# Fitting a minibinder to the RNA polymerase subunit RPABC3

A binder for this site has to satisfy several kinds of chemistry at once. The edge of a β-strand offers backbone groups for hydrogen bonding, aromatic and aliphatic side chains lie on either side, and an acidic stretch sits close by. Any polar group that gives up its water on binding needs a new partner in return.

The target is RPABC3 from leotiomyceta fungi, a subunit shared by DNA-directed RNA polymerases I, II and III. All structures here are predicted, and binding outcomes are computed from their interfaces rather than measured.

Target sequence: MSDPLLFDDTFTITAINSQKYDRVSRLSCTSSDSVTTFTLDINSELYPCAVGESVSMALASTLSLDGKEATGAKASWREVGAGEQTLANDYDYVCHGKVYRFEEAATQGNMAVFVSFGGLLLYLEGPYKKLAPLRIDYVYLLLKK

Starting minibinder, 63 residues: MKELTGTLEEAIEIAKEEDVPVQAIFPDGENVFILYPDGAFIIMRRKNKNLSDKELIRIILLQ

In silico complex, binder last:
Amino acid sequence: MSDPLLFDDTFTITAINSQKYDRVSRLSCTSSDSVTTFTLDINSELYPCAVGESVSMALASTLSLDGKEATGAKASWREVGAGEQTLANDYDYVCHGKVYRFEEAATQGNMAVFVSFGGLLLYLEGPYKKLAPLRIDYVYLLLKK
Amino acid sequence: MKELTGTLEEAIEIAKEEDVPVQAIFPDGENVFILYPDGAFIIMRRKNKNLSDKELIRIILLQ
């Protein structure tokens, strides 16, 4: 009944900046309508990416398909490893981390959101209406191509 | 370097105790976790495949 997704959009990868020593790449992505952008430190060994590819990106507070599972600090690997169908079953690359910062963006009506996944960073900028459901809390990032 | 066999829960505890990231590789070789000491994680997973937290997996300390 509840929508488990806090954010969801389709992006094109516009740039990839490789880190020399860490098998980590920084993706730059822009939504089809160009109003939302993100950069993401990604484990390129696990999830190879190329400029020009389309990627669907979602943020969720829980991996439960009905949105009724525990939220906040209690999200855990058990949602992925419990043998039940979850939201993660439809995605290729899943990160669990924490939203730690919001800022007003220079563009009027936009905000920026910062998320850390074990030190790998997501920077997401877009219209306030699209990003308003996000809170300083734990979050899942889900990618598929 | 250092490699163990255990459960996913054991891999999480090892990452915390050793204060290093840990790679956990399921027997099918297609589902892989990177587990961080602070509880963050990254997984690459095959769609439409259920994982079991009771399965024995390869645990590799990333250092």

In the starting model, the binder's fourth strand pairs with the target backbone at Asp92, Val94 and His96. Its first helix rests against target Trp77, and the loop after the fourth strand reaches target Gly83 and Asn89. Each candidate makes one swap in the current lead, the best design so far, and is compared with it.

## 1. F41E

For the F41E variant, predicted affinity falls relative to the starting design. Binder Phe41, in the fourth strand, nestles among target Ser76, Trp77, His96 and Tyr140 while pairing with the His96 backbone. With glutamate, no reliable bound arrangement emerges. A carboxylate is probably costly to bury in such aromatic surroundings.

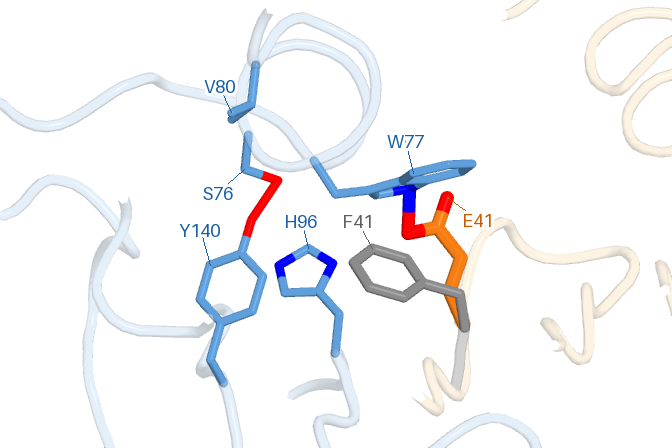
F41E with target Ser76, Trp77, His96 and Tyr140, showing the old side chain in gray, the new one in orange and target residues in blue. These views use one predicted model apiece and draw its polar contacts as dashes; a bond that most other predictions lack is treated as absent in the text.

## 2. Y36V

Our calculations indicate that Y36V disfavors complex formation. Binder Tyr36, in the third strand, lies against target Gly118, whereas the valine variant cannot be placed with confidence. Glycine leaves its backbone open to a flat ring, and valine may be too short to cover it.

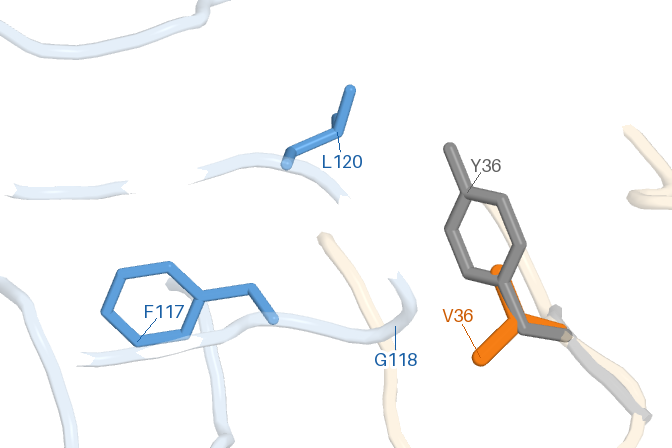
Y36V beside target Phe117, Gly118 and Leu120.

## 3. D38S

Our model estimates that D38S diminishes binding. Binder Asp38 sits in a loop and only grazes target Gly118, yet serine leaves the complex uncertain. So faint a contact does not explain the loss, though aspartate might help shape the turn into the fourth strand.

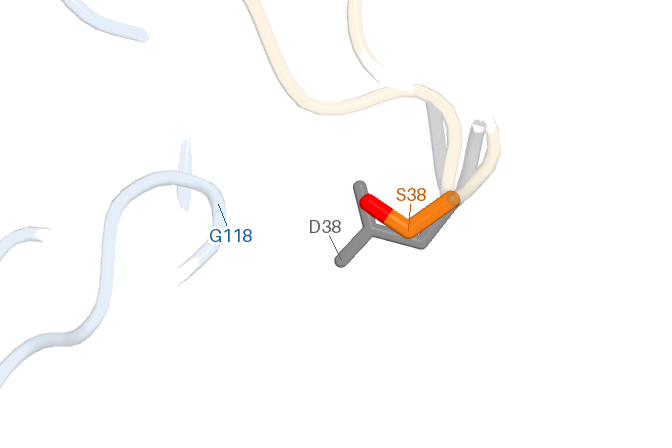
D38S near target Gly118.

## 4. D53S

Given D53S, the model expects unaltered binding, and the swap is not kept. Binder loop residue Asp53 leans on target Trp77, while serine finds no lasting partner. Binder Asn50 also loses its hydrogen bond to the backbone of target Gly83. Both contacts appear dispensable in this setting.

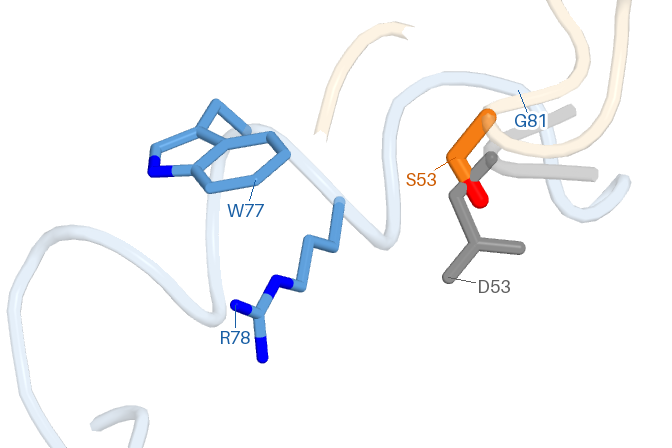
D53S with target Trp77, Arg78 and Gly81.

## 5. Y36W

For the Y36W variant, predicted affinity stays level, so the current lead keeps tyrosine. Tryptophan preserves the contact with target Gly118, adds a hydrogen bond to its backbone and reaches target Leu120. Taken with Y36V, this suggests that an aromatic ring is the useful feature here, and that extra contacts need not bring a net gain.

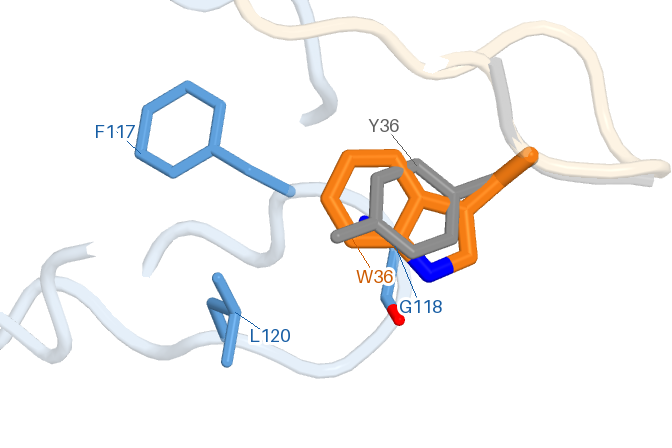
Y36W beside target Phe117, Gly118 and Leu120.

## 6. A40L

The calculations indicate that A40L works against complex formation. Binder Ala40, in the fourth strand, sets its methyl group against target Phe117. Leucine yields no dependable docking geometry. Paired strands hold their side chains at a nearly fixed distance from the partner, so the larger group probably lacks room.

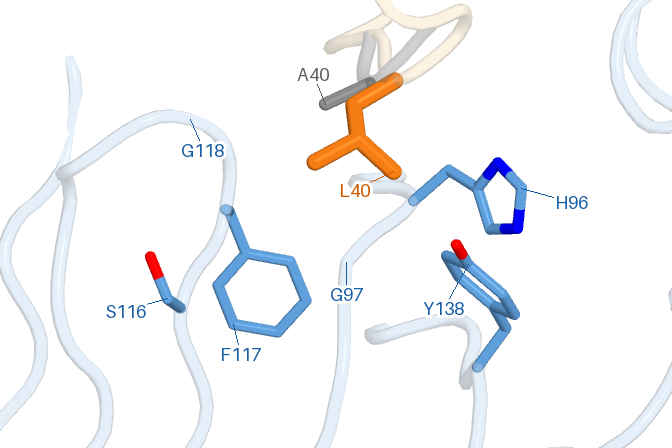
A40L among target His96, Gly97, Phe117 and Tyr138.

## 7. F41I

The model estimates that F41I weakens binding. Phenylalanine fits among the rings of target Trp77, His96 and Tyr140, but with isoleucine the binder's position is unresolved. Hydrophobicity alone seems insufficient, perhaps because a branched chain cannot reproduce the reach and flat face of a ring.

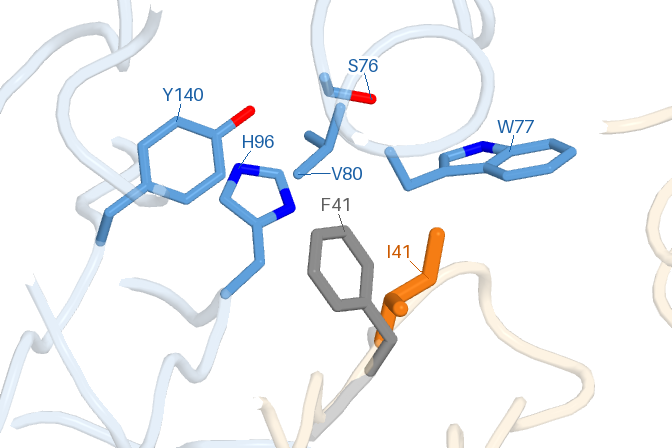
F41I with target Trp77, Val80, His96 and Tyr140.

## 8. F41K

Given F41K, we would expect diminished binding from the model. Lysine replaces the ring that contacts target Trp77 and His96, and no trustworthy complex results. Although a cation can interact well with aromatic faces, this flexible, charged chain apparently cannot make up for the lost packing.

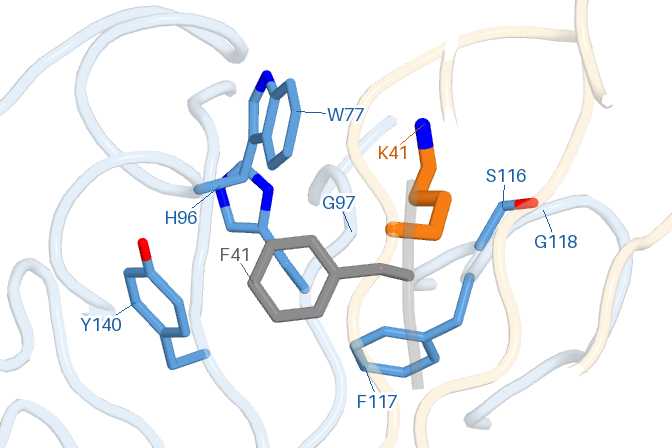
F41K with target Trp77, His96, Phe117 and Tyr140.

## 9. L51S

For the L51S variant, predicted affinity drops below that of the current lead. Binder loop residue Leu51 makes a backbone-to-backbone hydrogen bond with target Gly83, and the serine variant has no well-defined placement. Serine could form the same bond, so the contacts leave this result unexplained. Leucine may help hold the loop in shape.

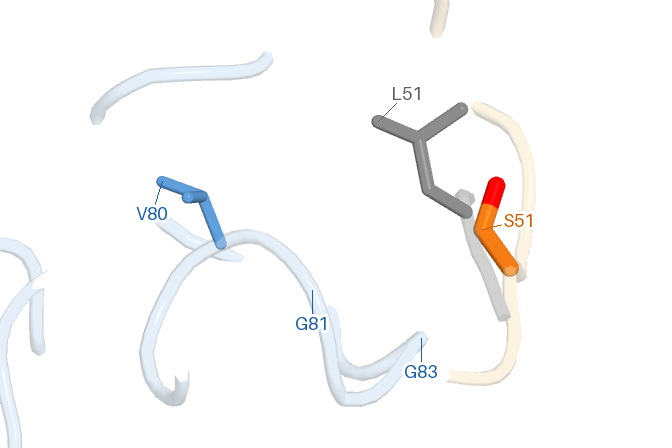
L51S near target Val80, Gly81 and Gly83.

## 10. F41P

Our calculations indicate that F41P makes the complex less favorable. Binder Phe41 supplies both ring packing and backbone pairing with target His96, and with proline the model settles on no convincing arrangement. Proline lacks an amide hydrogen and tends to distort strands, so it probably compromises both roles.

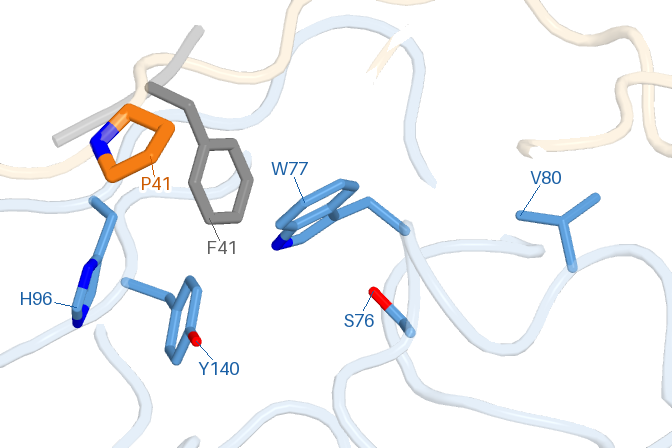
F41P with target Ser76, Trp77, His96 and Tyr140.

## 11. E9Q

Our model estimates that E9Q does not change binding, and the starting design remains the current lead. Binder Glu9, in the first helix, touches target Trp77 and forms a salt bridge with target Arg78. Glutamine keeps the packing but loses the bridge, while binder Asp53 gains contact with target Gly81. The bridge may be worth little, as is common where water competes for the charges.

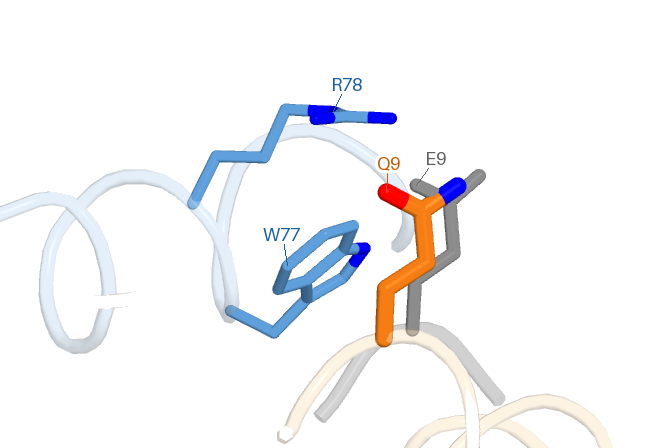
E9Q beside target Trp77 and Arg78.

## 12. M44K

Given M44K, the model expects greatly improved binding, and this candidate becomes the current lead. At this fourth-strand position, lysine lies against target Leu46 and Tyr47 just as methionine does. The contact changes occur elsewhere. Binder Arg45 trades a hydrogen bond to target Asn89 for one to the backbone of target Ala88 and now presses against target Asp92, while binder Asn50 gains contact with target Glu84.

Lysine's hydrocarbon stem plausibly preserves the packing while its positive tip complements the acidic region around target Asp92. No salt bridge from Lys44 appears, so this electrostatic explanation remains an inference.

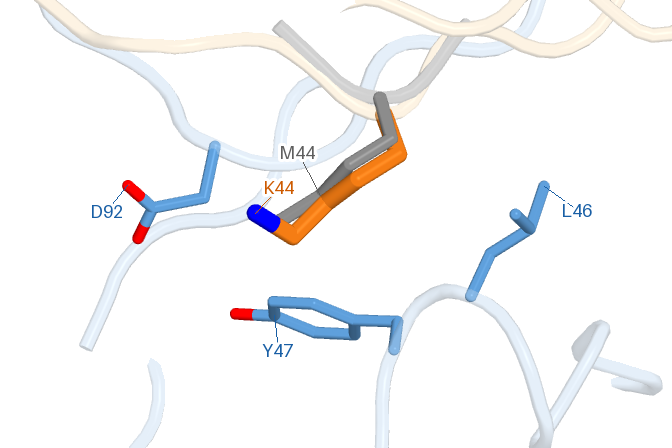
M44K with target Leu46, Tyr47 and Asp92.

## 13. K47L

For the K47L variant, predicted affinity falls relative to the current lead, which now carries M44K. Binder loop residue Lys47 rests on target Asp90 and Tyr91 and forms a salt bridge with target Asp92. Leucine touches the same residues but cannot pair charges, which suggests that covering this acidic patch is not enough.

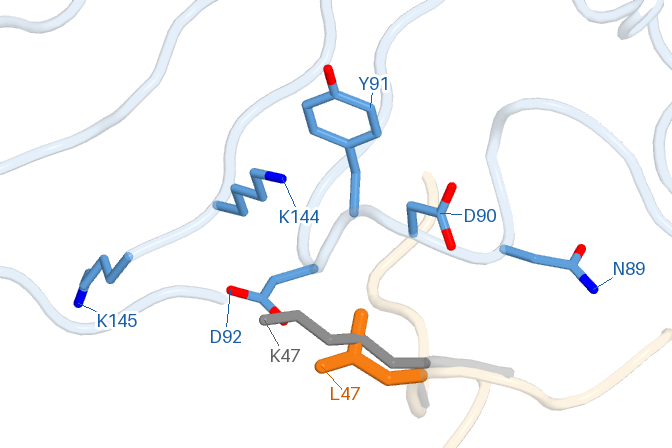
K47L with target Asp90, Tyr91, Asp92 and Lys145.

## 14. K47R

Our calculations indicate that K47R favors complex formation, and it joins M44K in the current lead. Arginine retains the contact with target Asp90 and the bridge to Asp92, gives up packing against Tyr91, and adds a hydrogen bond to the backbone of target Lys145. Binder Phe41 meanwhile loses contact with target Tyr140. The broad guanidinium group probably helps by keeping the charge while donating hydrogen bonds in more directions.

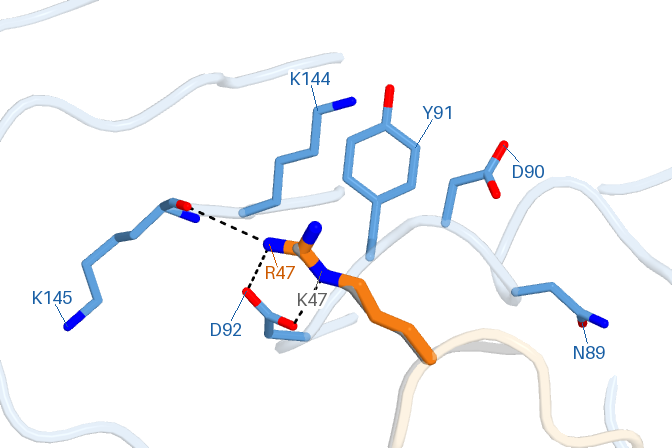
K47R with target Asp90, Tyr91, Asp92 and Lys145.

## 15. G39A

The model estimates that G39A sharply reduces binding. Binder Gly39, early in the fourth strand, only brushes target His96, yet alanine leaves no credible bound geometry. That contact alone cannot account for the effect. There may be no space for a methyl group, or the chain may need backbone angles that glycine adopts most easily.

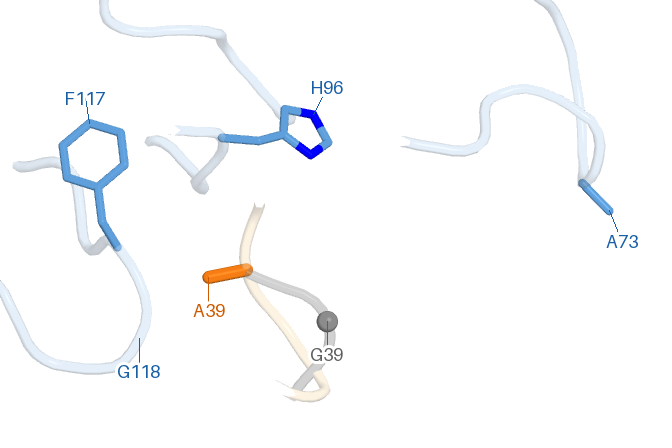
G39A among target Ala73, His96, Phe117 and Gly118.

## 16. V32Y

Given V32Y, the model expects much weaker binding. Binder Val32, in the third strand, sits against target Leu46, which tyrosine scarcely contacts despite its size. Binder Phe41 regains target Tyr140 and binder Asn50 bonds to the backbone of target Gly83, but these gains do not compensate. A compact, β-branched side chain seems to suit this spot better than a long ring.

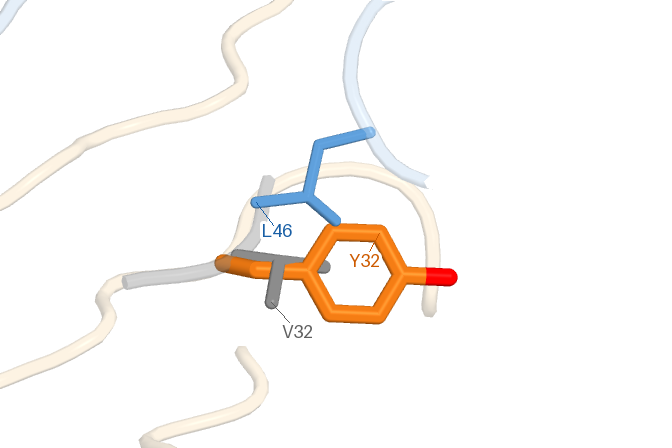
V32Y beside target Leu46.

## 17. F41Q

For the F41Q variant, predicted affinity falls steeply. In the current lead, binder Phe41 contacts target Ser76, Trp77, Val80 and His96, whereas glutamine retains only the backbone bond to His96. Binder Glu9 also loses target Trp77 and Arg78, and binder Arg45 stops packing against target Asp92. New contacts from binder Ile42 to target Leu120 and binder Arg47 to target Asp92 do not offset this.

Strand pairing survives here while the side-chain packing disappears. That points to the ring itself as the important feature, in agreement with every other swap at this position.

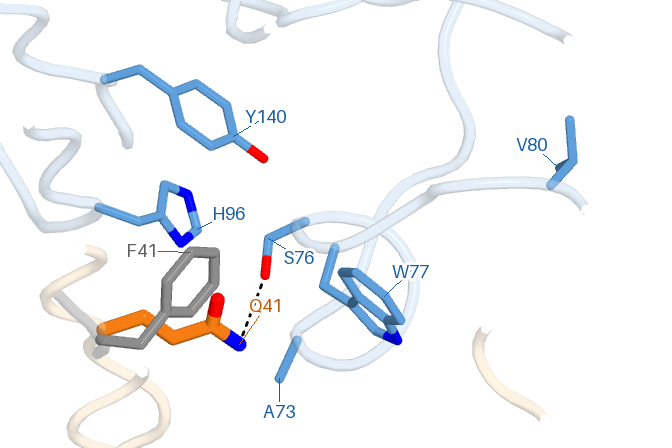
F41Q with target Ser76, Trp77, Val80 and His96.

## 18. D53L

Our calculations indicate that D53L disfavors complex formation. In the current lead, binder Asp53 touches target Trp77 and Gly81 and shares a backbone hydrogen bond with Gly81. Leucine keeps the packing but loses that bond, although binder Asn50 gains one to the backbone of target Gly83. Since serine is tolerated in the starting design, this loop position may prefer a small polar residue, though the two swaps have different backgrounds.

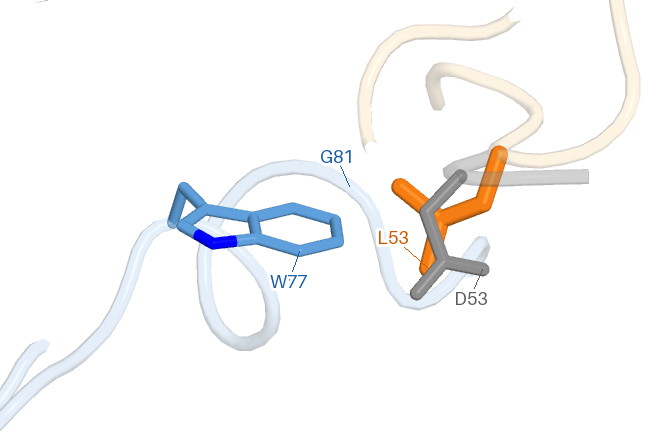
D53L beside target Trp77 and Gly81.

## What this target asks of a binder

The best design in the series is M44K + K47R. It is predicted to bind far better than the starting design, and its interface is modelled with confidence.

Final sequence: MKELTGTLEEAIEIAKEEDVPVQAIFPDGENVFILYPDGAFIIKRRRNKNLSDKELIRIILLQ

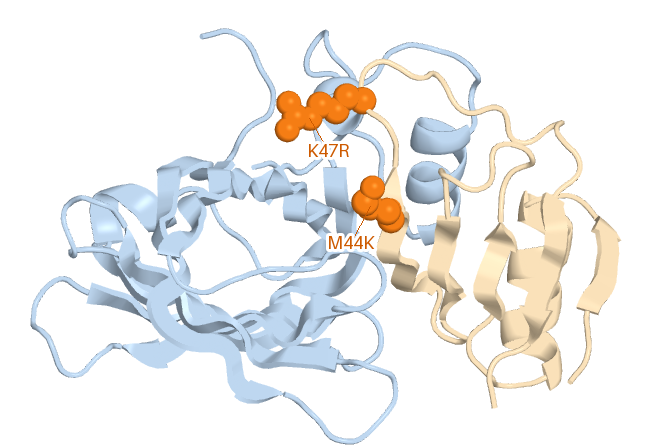
The whole final complex, with the target in pale blue, the binder in pale orange and the M44K + K47R side chains as orange spheres.

The predictions favor a binder whose fourth strand pairs with the target's strand edge through the backbones of Phe41, Ile43 and Arg45. They favor phenylalanine at binder position 41, against target Trp77 and His96, over every charged, polar, aliphatic or proline replacement tried. Just before it, they favor the small Gly39 and Ala40, so added bulk is best avoided there.

Near the target's acidic stretch, the predictions favor long, positively charged side chains: lysine at binder position 44, which still packs against target Leu46 and Tyr47, and arginine at binder position 47, which bridges to target Asp92. The nonpolar alternative at each position is predicted to bind less well.

Around this core, the models prefer a compact valine at binder position 32 and an aromatic ring at 36. In the binder's loops, they argue against shortening Asp38 or Leu51 to serine and against leucine at 53. The charge on binder Glu9 appears optional, at least in the starting design.